Fitting a nanobody to a charged site on a plant glycosyltransferase

A surface crowded with charged side chains poses an awkward problem, because a binder has to compensate for the water it strips from each one. The site considered here, on glycosyltransferase family protein 64 C3 from Arabidopsis thaliana, mixed many arginines with acidic, polar and a few nonpolar residues. Every structure and outcome below reflects a computer model's view of the interface rather than a lab measurement.

Target sequence: DPDPCDATNQREFQKLRSDQITVLINGYSEYRIPLLQTIVASYSSSSIVSSILVLWGNPSTPDQLLDQLYQNLTQYSPGSASISLIQQSSSSLNARFLPRSSVDTRAVLICDDDVEIDQRSLEFAFSVWKSNPDRLVGTFVRSHGFDLQGKEWIYTVHPDKYSIVLTKFMMMKQDYLFEYSCKGGVEMEEMRMIVDQMRNCEDILMNFVAADRLRAGPIMVGAERVRDWGDARNEEVEERVRDVGLSSRRVEHRKRRGNCIREFHRVMGKMPLMYSYGKVVNSVGEQGLCRKAGKLVFCDRD

Starting nanobody: QVQLQESGGGLVQPGGSLRLSCAASGFTFSDYWMSWVRQAPGEGREWVSDISGSGGYTYYADSVKGRFTIARDNVKNTLYLLMDSLKSDDTAVYYCARELYYDSSGWGYFDYWGQGTQVTVSS

Numbering runs sequentially along each chain, not by an antibody scheme. Substitutions were always in the binder, and each variant was compared with the parent, meaning the best design at that point.

Variant 1 changed D to S at position 103 and F to L at position 110, both in CDR3. D103 had grazed target H253, while F110 had rested on target V244 and R249. The model suggested slightly better recognition, so this became the parent. S103 still grazed target H253, L110 made only light contacts, and binder Y102 gained packing against target N200. These small changes did not clearly explain the gain.

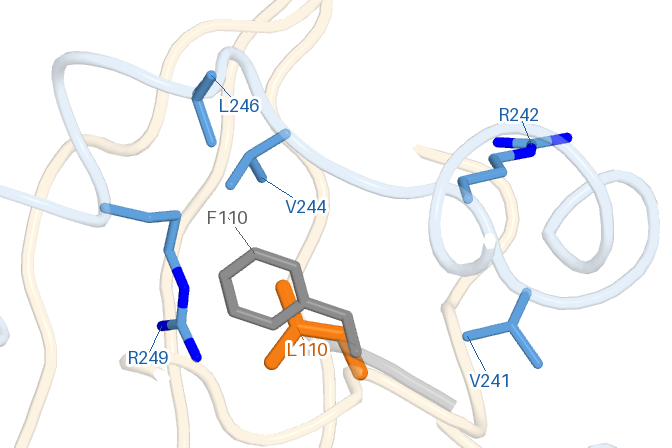
F to L at position 110 near target V244 and R249, with the old side chain gray, the new one orange and target residues blue. Each close-up shows one of several predicted models, with close polar atoms joined by dashes; the description keeps to bonds found in a majority of the models.

Variant 2 changed W to D at position 33 in CDR1 and L to N at position 100 in CDR3. W33 had hydrogen bonded to the backbone of target Q197 and M198 and lain against M198, R199 and R256. L100 had contacted target Y28 and S29. The predicted complex was greatly destabilized, and the parent stayed. D33 formed a salt bridge with target R199, but N100 made only glancing contacts and the pose shifted. An ion pair probably could not replace the packing of two nonpolar side chains.

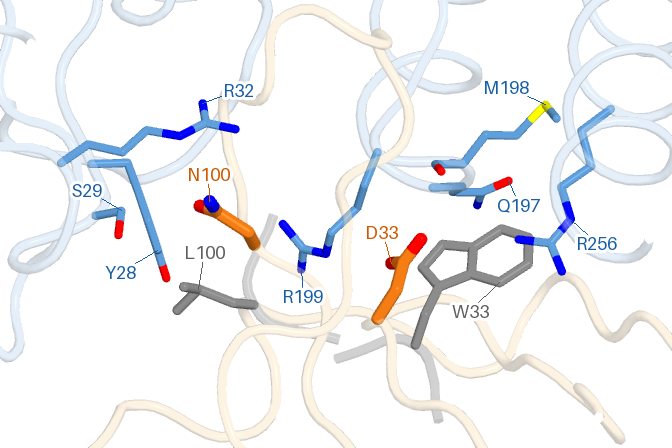
W to D at position 33 and L to N at position 100, with target Y28, M198, R199 and R256.

Variant 3 changed S to D at position 103, W to Y at position 107 and L to F at position 110, all in CDR3. S103 had brushed target H253, W107 had lain against target D231 and L246, and L110 had skimmed the patch around target V244. Put simply, the binder was expected to stick less tightly, and it was dropped. D103 grazed target R257, Y107 met target D243 and F110 met target L246. Framework V37 lost its packing against target V244, which may have contributed.

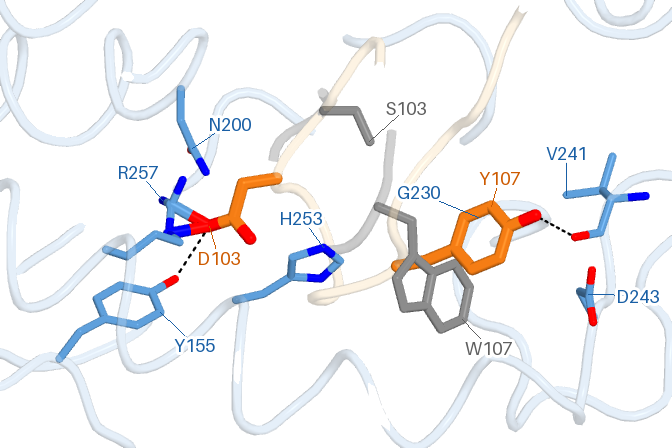
W to Y at position 107 and S to D at position 103, with target D243, H253 and R257.

Variant 4 changed Y to T at position 102 and L to Q at the lightly engaged position 110. Y102, also in CDR3, had contacted target N200, H253 and R256 and hydrogen bonded to E252 and H253. There was reason to expect weaker binding, so the parent remained. T102 bonded to the backbone of target R199, while Q110 hardly reached target R240 and R249. Threonine was probably too short to span the surface the tyrosine had covered.

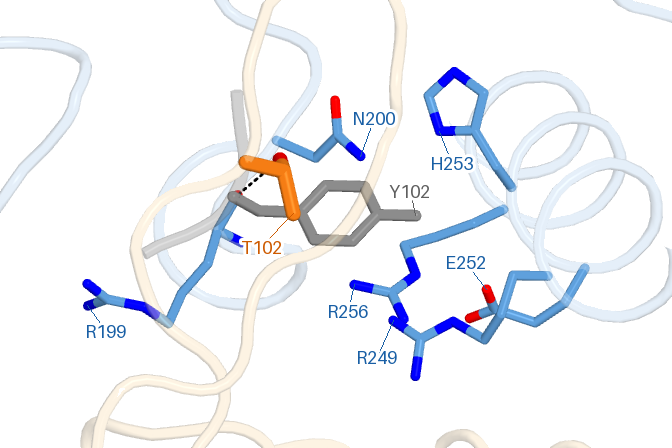
Y to T at position 102, with target R199, N200, E252 and H253.

Variant 5 changed W to E at position 107 and L to F at position 110, replacing the ring against target D231 and L246 and the leucine near target R249. In the prediction this seemed to help binding slightly, and both were kept. E107 only brushed target G230, while F110 settled against target R249. The tryptophan was apparently dispensable, and F110 alone seemed an unlikely cause of the loss in variant 3.

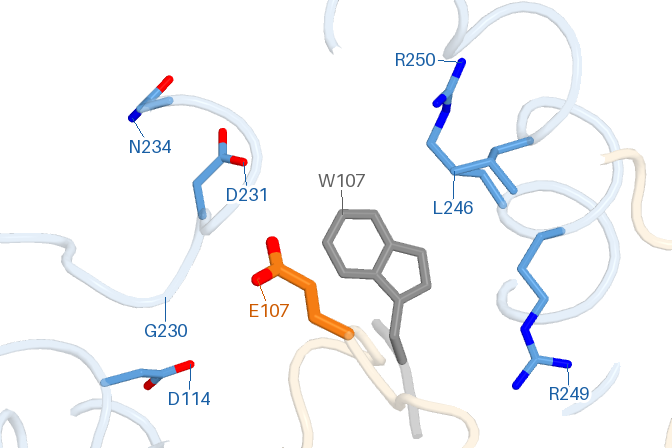
W to E at position 107, with target G230, D231 and L246.

Variant 6 changed Y to E at position 101 and S to D at position 103 in CDR3. Y101 had lightly touched target L93 and R199, and S103 had sat at the edge of target D112 and D114. The computed consequence for complex formation was a loss, and neither was kept. E101 merely grazed target Y28, and D103 lay close to target D114, where repulsion between carboxylates was a plausible cost.

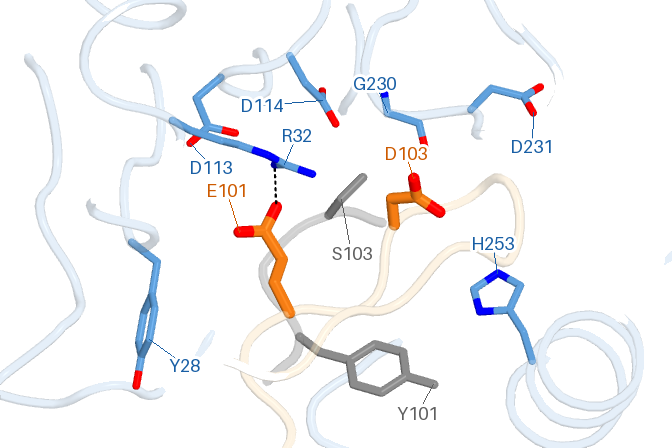
Y to E at position 101 and S to D at position 103, with target Y28 and D114.

Variant 7 changed Y to L at position 101 and G to K at position 106 in CDR3. Both had made faint contacts, Y101 with target L93 and R199 and G106 with target H253. The model suggested slightly enhanced recognition, giving a new parent. In a shifted pose, L101 lay against target Y28 and S91. K106 formed a salt bridge with target E202, a hydrogen bond to T167 and backbone bonds to N200 and H253. That network may have outweighed the like charge of nearby target R96.

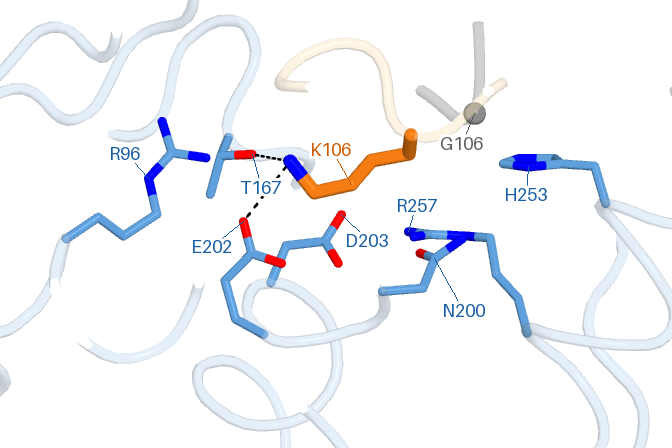
G to K at position 106, with target R96, T167, N200 and E202.

Variant 8 changed D to W at position 31 in CDR1, L to Y at position 101, E to H at position 107 and F to D at position 110. The D31 backbone had bonded to target R199, L101 had touched target Y28 and S91, E107 had sat near target D231, and F110 had covered target R249. The modelled complex was destabilized, and the parent stayed. The pose shifted, with W31 keeping the backbone bond, Y101 bonding to target S91 and R199, H107 to target Y31, and D110 pairing with target R249. Hydrogen bonds lost by binder W33 and Y57 may have offset these additions.

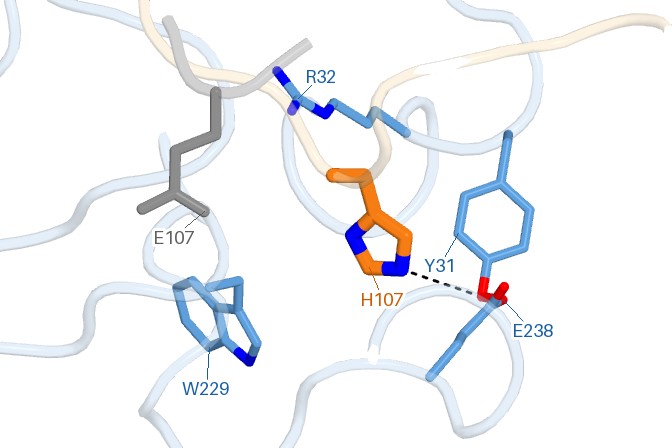
E to H at position 107 near target Y31 and E238, with the old binder laid onto the new pose.

Variant 9 changed L to Y at position 101, S to D at position 103 and K to G at position 106. L101 had rested on target Y28 and S91, S103 had lacked a steady partner, and K106 had held the network around target E202. In short, the binder was predicted to stick less tightly and was set aside. The pose moved, Y101 met target Y28, L93 and R199, and D103 paired with target R32 but approached D114. G106 only grazed target H253, so losing the lysine's network was a likely cost.

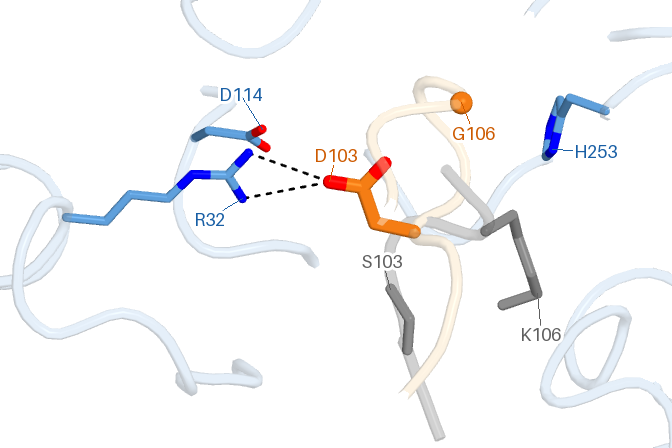
K to G at position 106 and S to D at position 103 near target R32, D114 and H253, with the old binder laid onto the new pose.

Variant 10 changed E to Y at position 99, L to W at position 100, L to E at position 101, Y to L at position 102 and D to W at position 111, all in CDR3. E99 had formed salt bridges with target R249 and R256, the next three had gathered around target Y28, and D111 had made no lasting contact. There was reason to expect much weaker binding, and the parent stood. In a shifted pose, Y99 hydrogen bonded to both arginines, E101 paired with target R256, W100 and L102 stayed by target Y28, and W111 reached target L246 and R249. Losing the charge at 99 may have mattered, but five simultaneous substitutions obscured the cause.

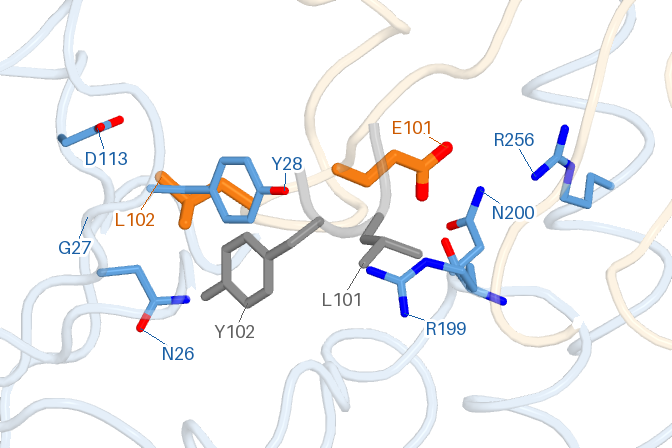
Y to L at position 102 and L to E at position 101, with target N26, Y28 and R256.

Variant 11 changed S to D at the unengaged position 103 and K to G at position 106, whose lysine had paired with target E202. This seemed to hurt predicted binding, and it was discarded. D103 brushed target R32 and L93, G106 kept only a backbone bond to target H253, and binder S104 lost its bonds to target R32 and D113. The pair was thus unfavorable even with L101 retained, probably because it thinned the loop's polar contacts.

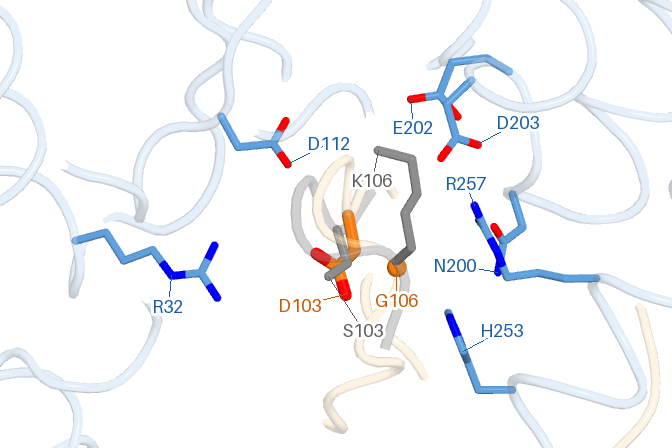
K to G at position 106 and S to D at position 103, with target R32, E202 and H253.

Variant 12 changed Y to F at position 59 in CDR2 and, in CDR3, S to G at positions 103 and 104, S to D at position 105 and Y to H at position 112. Y59 had lain along target E252, K255 and R256 and bonded to N259. S104 had bonded to target R32 and D113, S105 had touched target G230, and the other two had lacked steady partners. The computed consequence was a slight gain, and all five were carried forward. The pose shifted, and D105 formed salt bridges with target R142 and R257 and hydrogen bonds to Y155 and H253. The G104 backbone bonded to target N200, E202 and R257, F59 stayed against target K255 and R256, G103 made light contacts, and H112 remained free. The glycines may have let the loop bend to seat the aspartate between arginines.

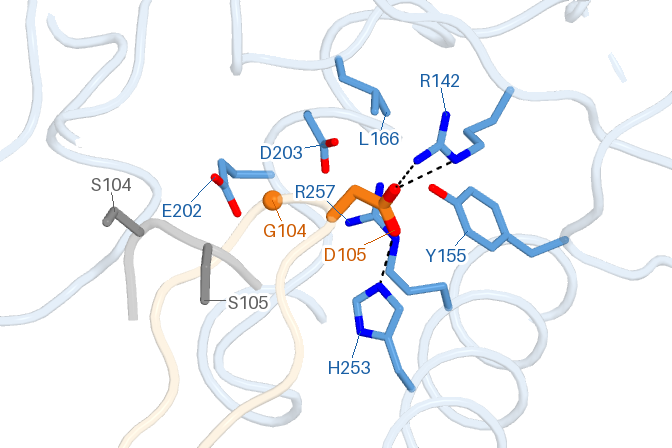
S to D at position 105 and S to G at position 104 near target R142, Y155, E202 and R257, with the old binder laid onto the new pose.

Variant 13 changed L to F at position 101 and Y to W at position 109 in CDR3. L101 had by then moved against target R199 and R256, and Y109 had skimmed target V241. The model suggested slightly improved recognition, making this the parent. F101 contacted the same arginines, and W109 grazed target R249. An aromatic face may suit arginine better than leucine does, although the contacts showed no clear gain.

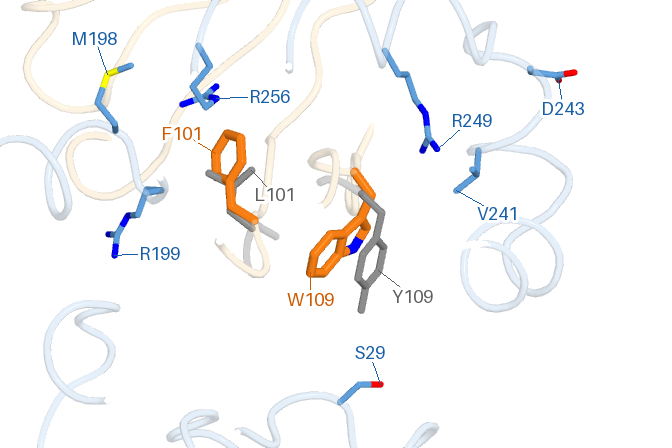
L to F at position 101 and Y to W at position 109, with target R199, V241, R249 and R256.

Variant 14 changed D to Q at position 31 and F to D at position 59. The D31 backbone had bonded to target R199, and F59 had covered target M198, K255, R256 and N259. The predicted complex was strongly destabilized, and the parent was retained. Q31 lost the backbone bond, while D59 paired with target K255 but sat beside E252. Lost ring packing and charge repulsion probably contributed, though neither substitution was tested alone.

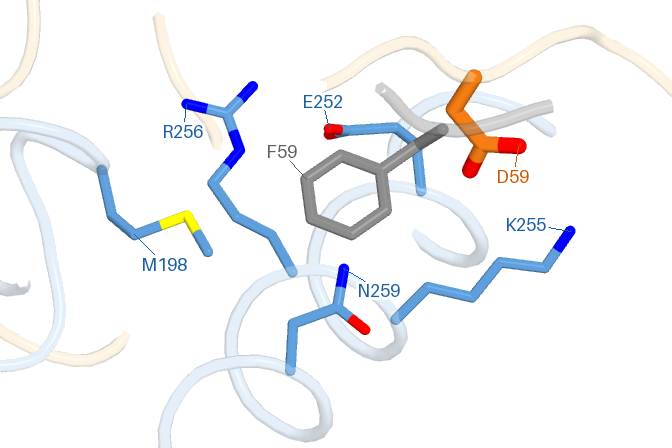
F to D at position 59, with target M198, E252, K255 and R256.

The best design overall was variant 13, whose slight gains along the way added up to a far better prediction than the start, with a confidently modelled interface.

Final sequence: QVQLQESGGGLVQPGGSLRLSCAASGFTFSDYWMSWVRQAPGEGREWVSDISGSGGYTFYADSVKGRFTIARDNVKNTLYLLMDSLKSDDTAVYYCARELFYGGDKEGWFDHWGQGTQVTVSS

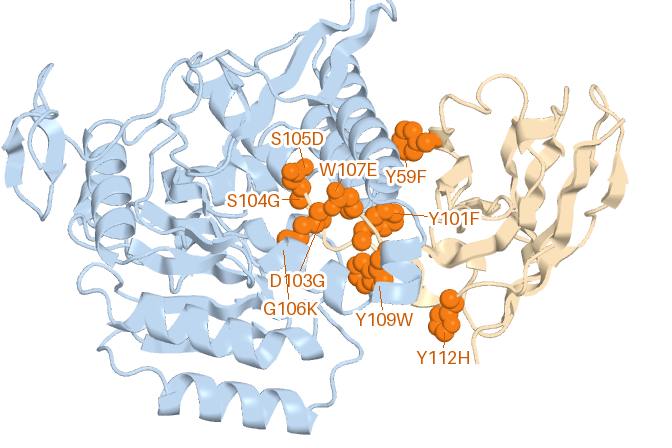
The whole final complex, with the target pale blue, the binder pale orange and side chains that differ from the start as orange spheres.

For this target, the predictions favored aromatic residues at binder positions 33, 57, 59 and 101, covering target M198, R199 and the helix around R256, with acidic binder D50 and E99 pairing with that arginine. In CDR3 they favored glycines at 103 and 104 followed by alternating charges. In the final pose, D105 paired with target R142 and R257, K106 had moved to target D112 and D114, and E107 paired with target R250. Binder F110 and framework W113 covered target V244, beside backbone bonds from framework R45.

The predictions disfavored variants that traded the rings at 33, 59 or 102 for smaller side chains, put aspartate back at 103, placed glutamate at 101 or removed the lysine at 106. Because substitutions always came in groups, these preferences remained inferences. A new salt bridge was no guarantee of improvement, since several appeared in variants that gave up existing packing or hydrogen bonds and were predicted to bind less well.